Nanobody mutations at a helical surface of a TfoX/Sxy family protein

The site on this target, a TfoX/Sxy family protein from Alphaproteobacteria, posed a mixed chemical problem. Its helices and adjoining loops set aromatic and aliphatic side chains among acidic and basic ones, so a nanobody had to cover nonpolar surface without stranding charged groups away from water. All structures and binding outcomes described here were computed, and none was measured in an assay.

Target sequence: MTRIRDLLNLGPVMENRLAEVDITTAEQLARVGVVEAYARLKFAFGAAITLNALYAMEAAIEGLDWRELPDERKRELREAASATSLAGATTARSEPKA

Starting nanobody: QVQLVESGGGSVQAGGSLRLSCVASGDTSSISWMGWFRQAPGKEREGVAALNTRTGSTYYADSVKGRFTVSLDNAKNTVYLQMNSLKPEDTALYYCAALAVEPDPDGGLISSHYWGQGTQVTVSA

Backbone model:
Amino acid sequence: MTRIRDLLNLGPVMENRLAEVDITTAEQLARVGVVEAYARLKFAFGAAITLNALYAMEAAIEGLDWRELPDERKRELREAASATSLAGATTARSEPKA
Amino acid sequence: QVQLVESGGGSVQAGGSLRLSCVASGDTSSISWMGWFRQAPGKEREGVAALNTRTGSTYYADSVKGRFTVSLDNAKNTVYLQMNSLKPEDTALYYCAALAVEPDPDGGLISSHYWGQGTQVTVSA
Repeated sequence: MTRIRDLLNLGPVMENRLAEVDITTAEQLARVGVVEAYARLKFAFGAAITLNALYAMEAAIEGLDWRELPDERKRELREAASATSLAGATTARSEPKA
Repeated sequence: QVQLVESGGGSVQAGGSLRLSCVASGDTSSISWMGWFRQAPGKEREGVAALNTRTGSTYYADSVKGRFTVSLDNAKNTVYLQMNSLKPEDTALYYCAALAVEPDPDGGLISSHYWGQGTQVTVSA
């Protein structure tokens, strides 16, 4: 529905990278969650992916410029990303329950 | 589920070569990326090389570019890491890893990260 490149903070480069890890739409990104998306990107692209990408994706989902993301939110994202990448066998959920 | 089994580790002198192998078994059709990570004592685990199983695209850490080559034999579901011109700083436990993405019956995507047990590579001066 909504292309990744149409989101704020994200452009064609990030769209191509996300597509290589099976995320092609904004709806998929939101469903996968930005923490798991970051873990996939880090797996595939290593040091080219920084925490700014994590912040940019979360802000994009919320409709914010990534520089407007509160520091508390950034900390929560960093902690979640650290826990997920250490698991080694984490299964990402498609979506929480309503 | 996917199982990953590494082999090929060992000890070599600086300047030598080793070839690591990683055989994937189980539901391997869902694997979208395979790669190699390493961890030396007292250091963080780092990505060494990764390969997109659908496109053949590769990524290498700057520290190994030109010396290491990742490749895939699709028929055998085996990813290789050819390590040439080895240096003592390449000494580490090397892990095979895989990223799998499967359709969720409820319409989402499930991603799973798989790791092998690791194979030791030791490079002596």

Residues were numbered sequentially along each chain, without an antibody numbering scheme. Each design added one nanobody mutation to the running best and was compared with it. The first running best was the starting nanobody, which could not be placed reliably on the target.

G108R, in CDR3, did not appreciably alter predicted binding. Whereas the glycine had no dependable position on the target, the arginine donated a hydrogen bond to the backbone of target V32. That contact brought no clear benefit, and the mutation was not retained.

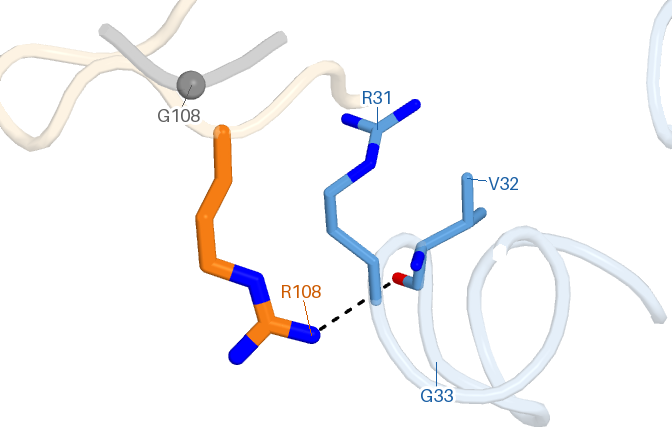
G108R near target R31, V32 and G33, with the earlier binder overlaid on the new pose and the old side chain in gray, the new one in orange and target residues in blue. These views use one predicted model apiece and draw its polar contacts as dashes; the text follows the consensus of the predictions, so the two can differ.

For W33Y, in CDR1, binding was expected to fall. Tyrosine offers a smaller aromatic surface than tryptophan, but neither version docked convincingly, so no particular contact could account for the decline. W33 was kept.

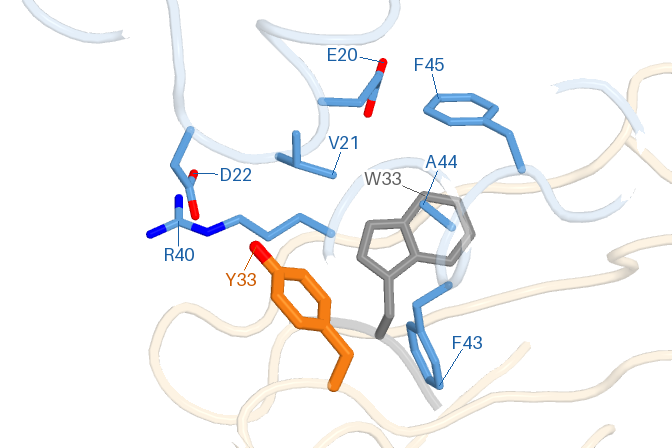
W33Y with target E20, V21, D22, R40 and F43 to F45.

The CDR3 mutation D104T was predicted to be roughly neutral for binding. It removed a negative charge from the loop, but the placement of the nanobody remained uncertain, and the starting sequence stayed the running best.

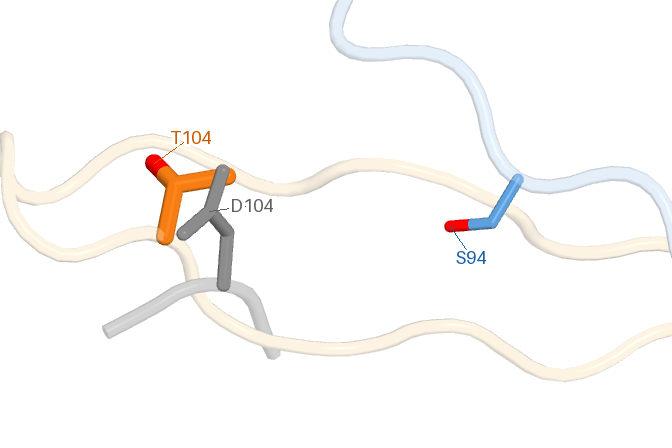
D104T with target S94.

Between S111F and the running best, the predicted advantage in binding went to the running best. A small hydroxyl side chain in CDR3 had given way to a bulky ring. With no trustworthy pose for either, the cause could not be read from contacts.

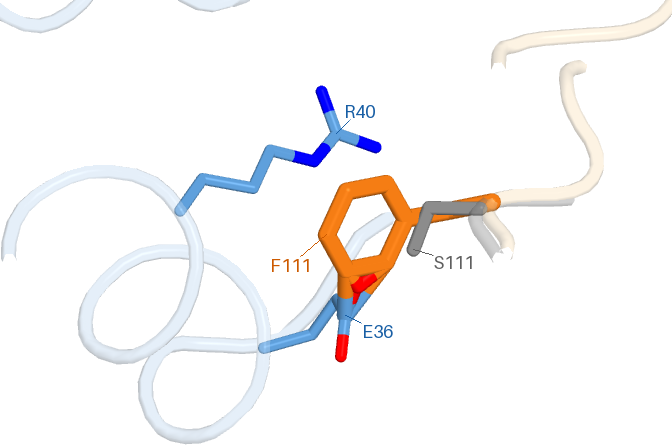
S111F with target E36 and R40, the earlier binder overlaid on the new pose.

L109S, also in CDR3, was a strongly affinity-enhancing change in the model. The previously unsettled nanobody took up a defined pose, with the serine hydrogen bonded to target R40 and its backbone to target S94. A small polar group plausibly suited the arginine's charged tip better than leucine, which cannot hydrogen bond through its side chain. This design became the running best.

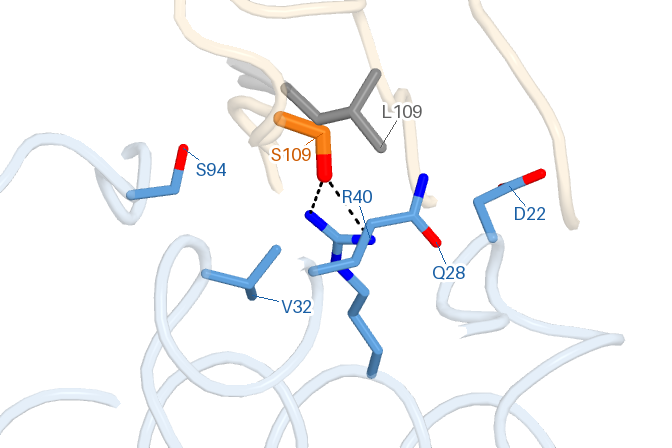
L109S with target D22, Q28, V32, R40 and S94.

H113V was predicted to make the nanobody hold the target more tightly. The CDR3 histidine had rested against target A39, whereas the valine, in a shifted pose, lay against target F43, a natural partner for a compact nonpolar group. Nanobody W33 gained contact with target F45, and in CDR2, N52 and T55 formed hydrogen bonds to target E20 while Y59 lost its bond to that residue. The benefit may therefore have come from the overall reseating as much as from the valine itself. H113V was carried forward alongside L109S.

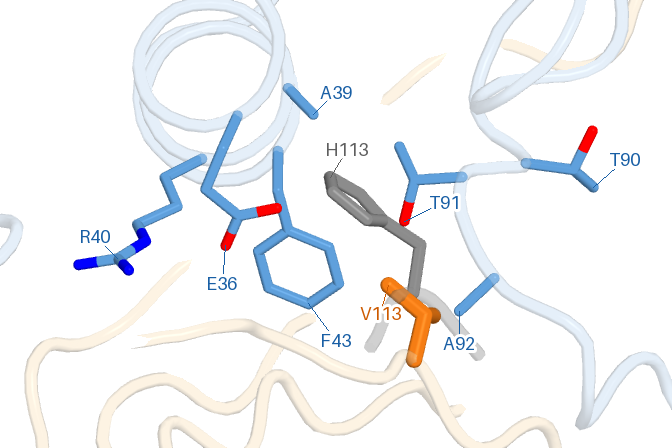
H113V with target E36, A39, R40, F43 and T90 to A92.

In this binder, the CDR2 mutation Y59L sharply reduced predicted binding. The tyrosine had covered target F45 and G46 and hydrogen bonded to the F45 backbone, while leucine kept only the nonpolar contact with F45. Nanobody W33 also parted from F45, and S57 and T55 lost their bonds to target E20. The tyrosine's combination of ring and hydroxyl appeared to steady this whole side of the interface, and it was retained.

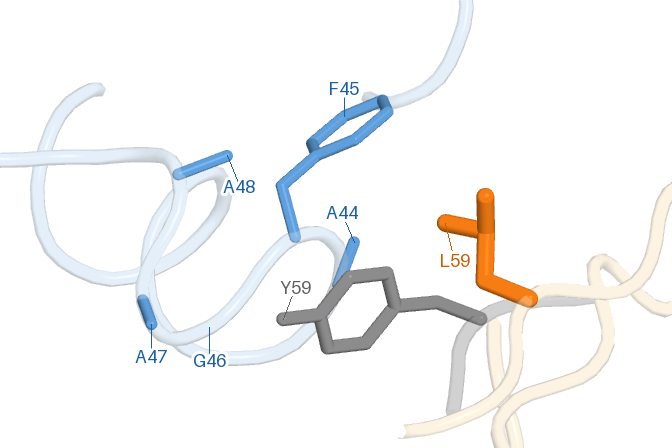
Y59L with target A44 to A48.

With S109A, the model expected binding to weaken. By this stage the serine engaged target R40 through both its backbone and its side chain, and alanine preserved only the backbone bond. Nanobody W33, T55 and framework residue W115 also lost contacts with target F45, E20 and T90, respectively. Since alanine is serine without the hydroxyl, that group was the likely source of the difference.

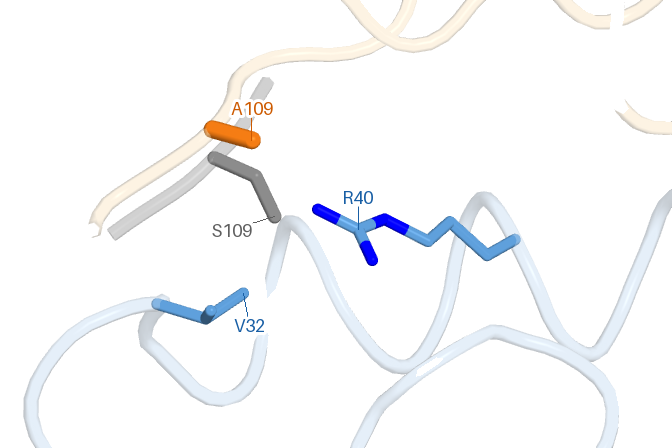
S109A with target V32 and R40.

S57E, in CDR2, was predicted to destabilize the complex. The serine had hydrogen bonded to target E20, and the glutamate instead brought a negative charge close to that carboxylate. Repulsion probably explained why nanobody N52 and T55 also lost hydrogen bonds to E20, and W33 lost contact with target F45 as well. S57 was kept.

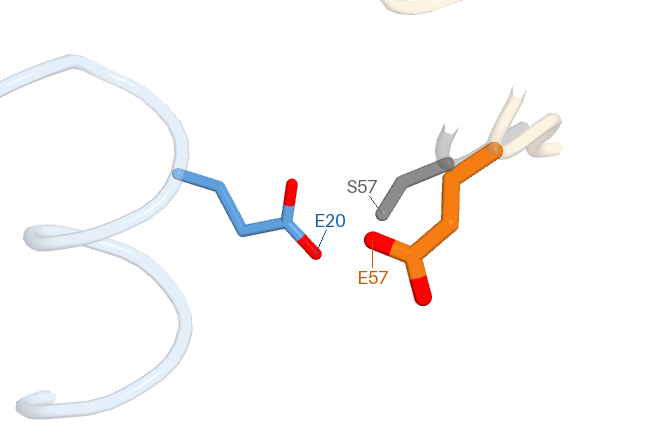
S57E with target E20.

Set against the running best, S109G was at a disadvantage in predicted binding. Like alanine, glycine kept the backbone bond to target R40 but could not supply the side-chain bond, and nanobody W115 again came away from target T90. Small size alone was evidently insufficient at this position.

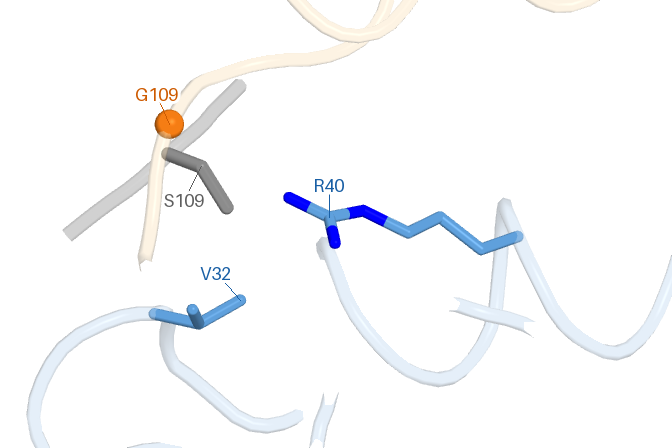
S109G with target V32 and R40.

G35Y, in CDR1, caused a large drop in predicted affinity. The glycine had only grazed target F43, and with tyrosine the nanobody could no longer be positioned reliably. The absence of a side chain probably left room for F43 that the added ring took away, although a clash could not be confirmed without a dependable pose.

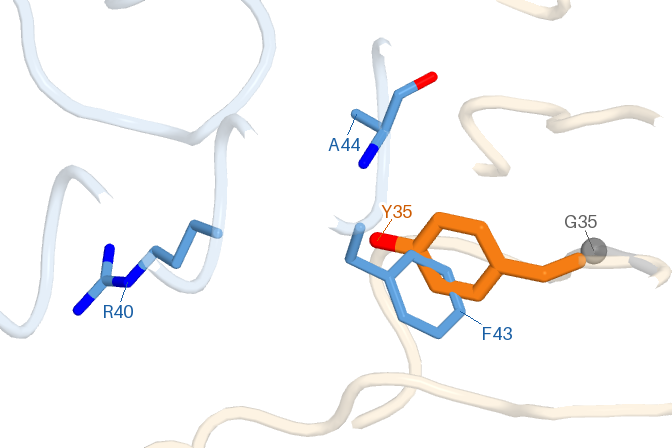
G35Y overlaid on the earlier design's pose, with target R40, F43 and A44.

G108P was expected to loosen the nanobody's grip. The glycine had made only glancing contact with target R31 and V32, and proline settled against R31. However, nanobody T55 lost its hydrogen bond to target E20, and Y59 its bond to the target F45 backbone. Proline restricts backbone geometry, and a resulting change in CDR3 may have disturbed the seating of CDR2. The running best was unchanged.

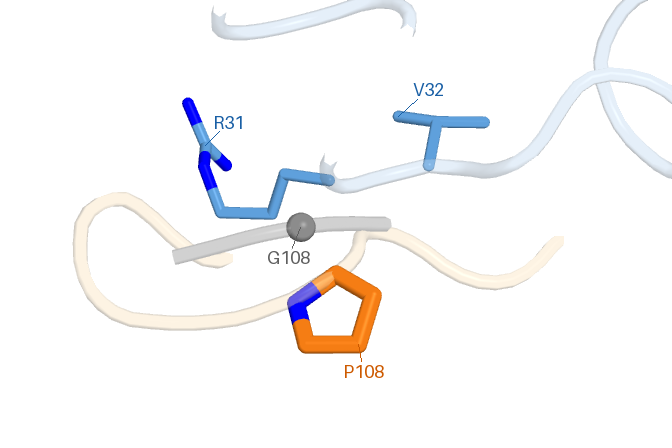
G108P with target R31 and V32.

Y114F, at the end of CDR3, left predicted binding about the same. The tyrosine had no persistent target contact, and phenylalanine merely brushed target R93, while neighboring nanobody W115 lost contact with target T90. The hydroxyl seemed to contribute little, and the mutation was not adopted.

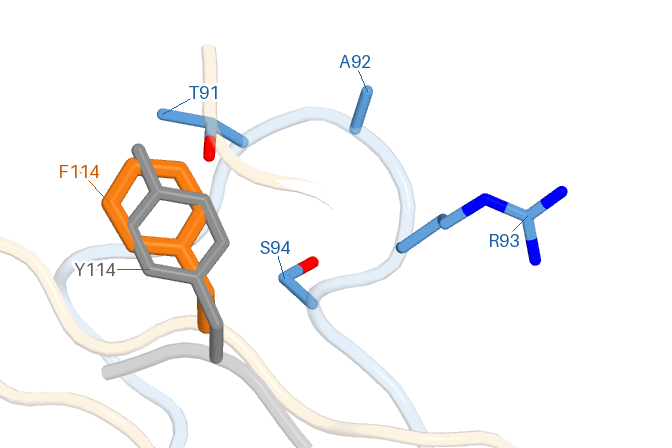
Y114F with target T91 to S94.

For S109W, binding was expected to fall steeply. Tryptophan leaned against target V32, but both the backbone and side-chain bonds to target R40 disappeared. Nanobody S111 lost its backbone bond to target E36, and T55 its bond to target E20. Taken with the leucine, alanine and glycine results, this suggested that lacking the hydroxyl was costly and that bulk added to the cost by displacing the loop.

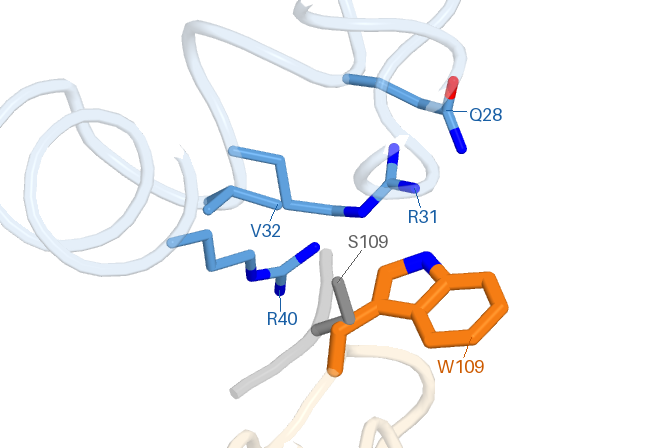
S109W with target Q28, R31, V32 and R40.

The CDR3 mutation G107Y was predicted to stabilize the complex. The glycine had only skimmed target R31. With tyrosine the pose shifted, the backbone at this position hydrogen bonded to that of target V32, and the backbone of nanobody P105 bonded to target R31. Because these gains involved the main chain, tyrosine may have acted by favoring a suitable loop shape, and the contacts showed no specific role for its ring. This design became the running best.

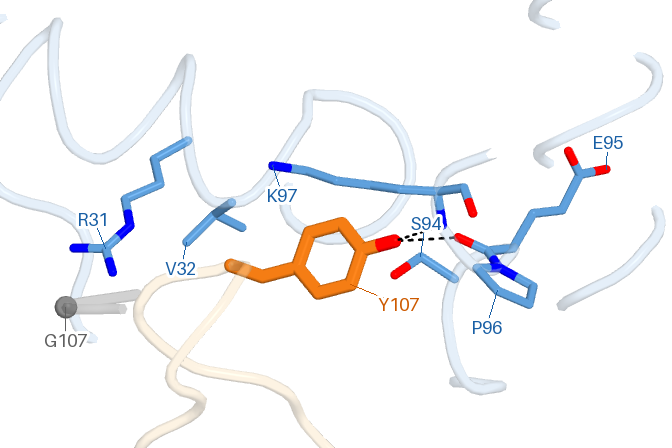
G107Y with target R31, V32 and S94 to K97, the earlier binder overlaid on the new pose.

In the comparison of Y107P with the running best, predicted binding heavily favored the running best. Proline lay against target R31, but the main-chain bond to target V32 was gone and the pose moved. Nanobody W33 lost contact with target V21, and N52 and T55 lost hydrogen bonds to target E20. Proline has no amide hydrogen and permits few backbone angles, and either property could have spoiled the pairing with V32.

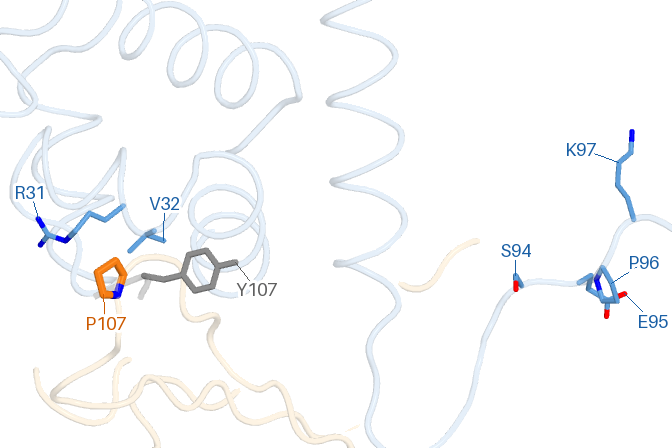
Y107P with target R31, V32 and S94 to K97.

The best design overall combined L109S, H113V and G107Y. Its predicted binding far exceeded that of the starting nanobody, and its interface was modelled with confidence.

Final nanobody: QVQLVESGGGSVQAGGSLRLSCVASGDTSSISWMGWFRQAPGKEREGVAALNTRTGSTYYADSVKGRFTVSLDNAKNTVYLQMNSLKPEDTALYYCAALAVEPDPDYGSISSVYWGQGTQVTVSA

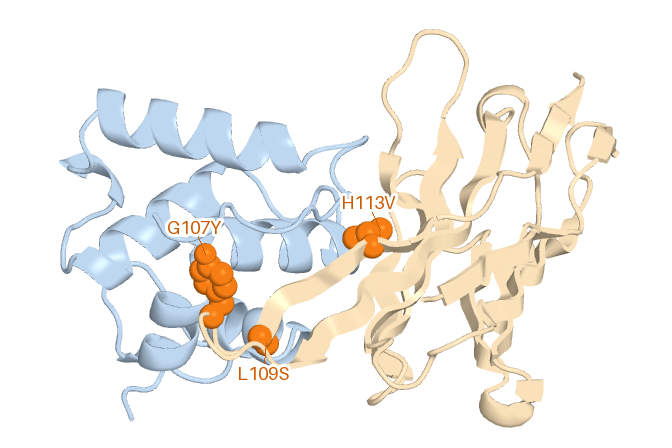
The final complex, with the target in pale blue, the nanobody in pale orange and the side chains that differ from the start as orange spheres.

Taken together, the predictions favored nonpolar cover for the target's V21 and F43 to F45 patch, bordered by hydrogen bonds. Nanobody W33 spanned that patch, F37, A97, L99 and V113 surrounded F43, A50 met A44, and Y59 supplied both a ring and a bond to the F45 backbone. Target E20 was served by neutral hydrogen-bond donors at nanobody N52, T55 and S57, while R54 formed a salt bridge with target D22. In CDR3, small hydroxyl side chains at S109 and S111 suited target R40 and E36, and the backbone from P105 to Y107 engaged target R31 and V32. Nanobody W115 lay against target L86 and T90. Several of these positions were never mutated, so their roles rested on the modelled structure alone.

The predictions disfavored a negative charge beside target E20, bulk at nanobody position 35, leucine in place of Y59, loss of the hydroxyl at 109, and proline at 107 or 108. A new local contact was a poor guide by itself, since several mutations that gained one also gave up hydrogen bonds elsewhere and were predicted to bind more weakly.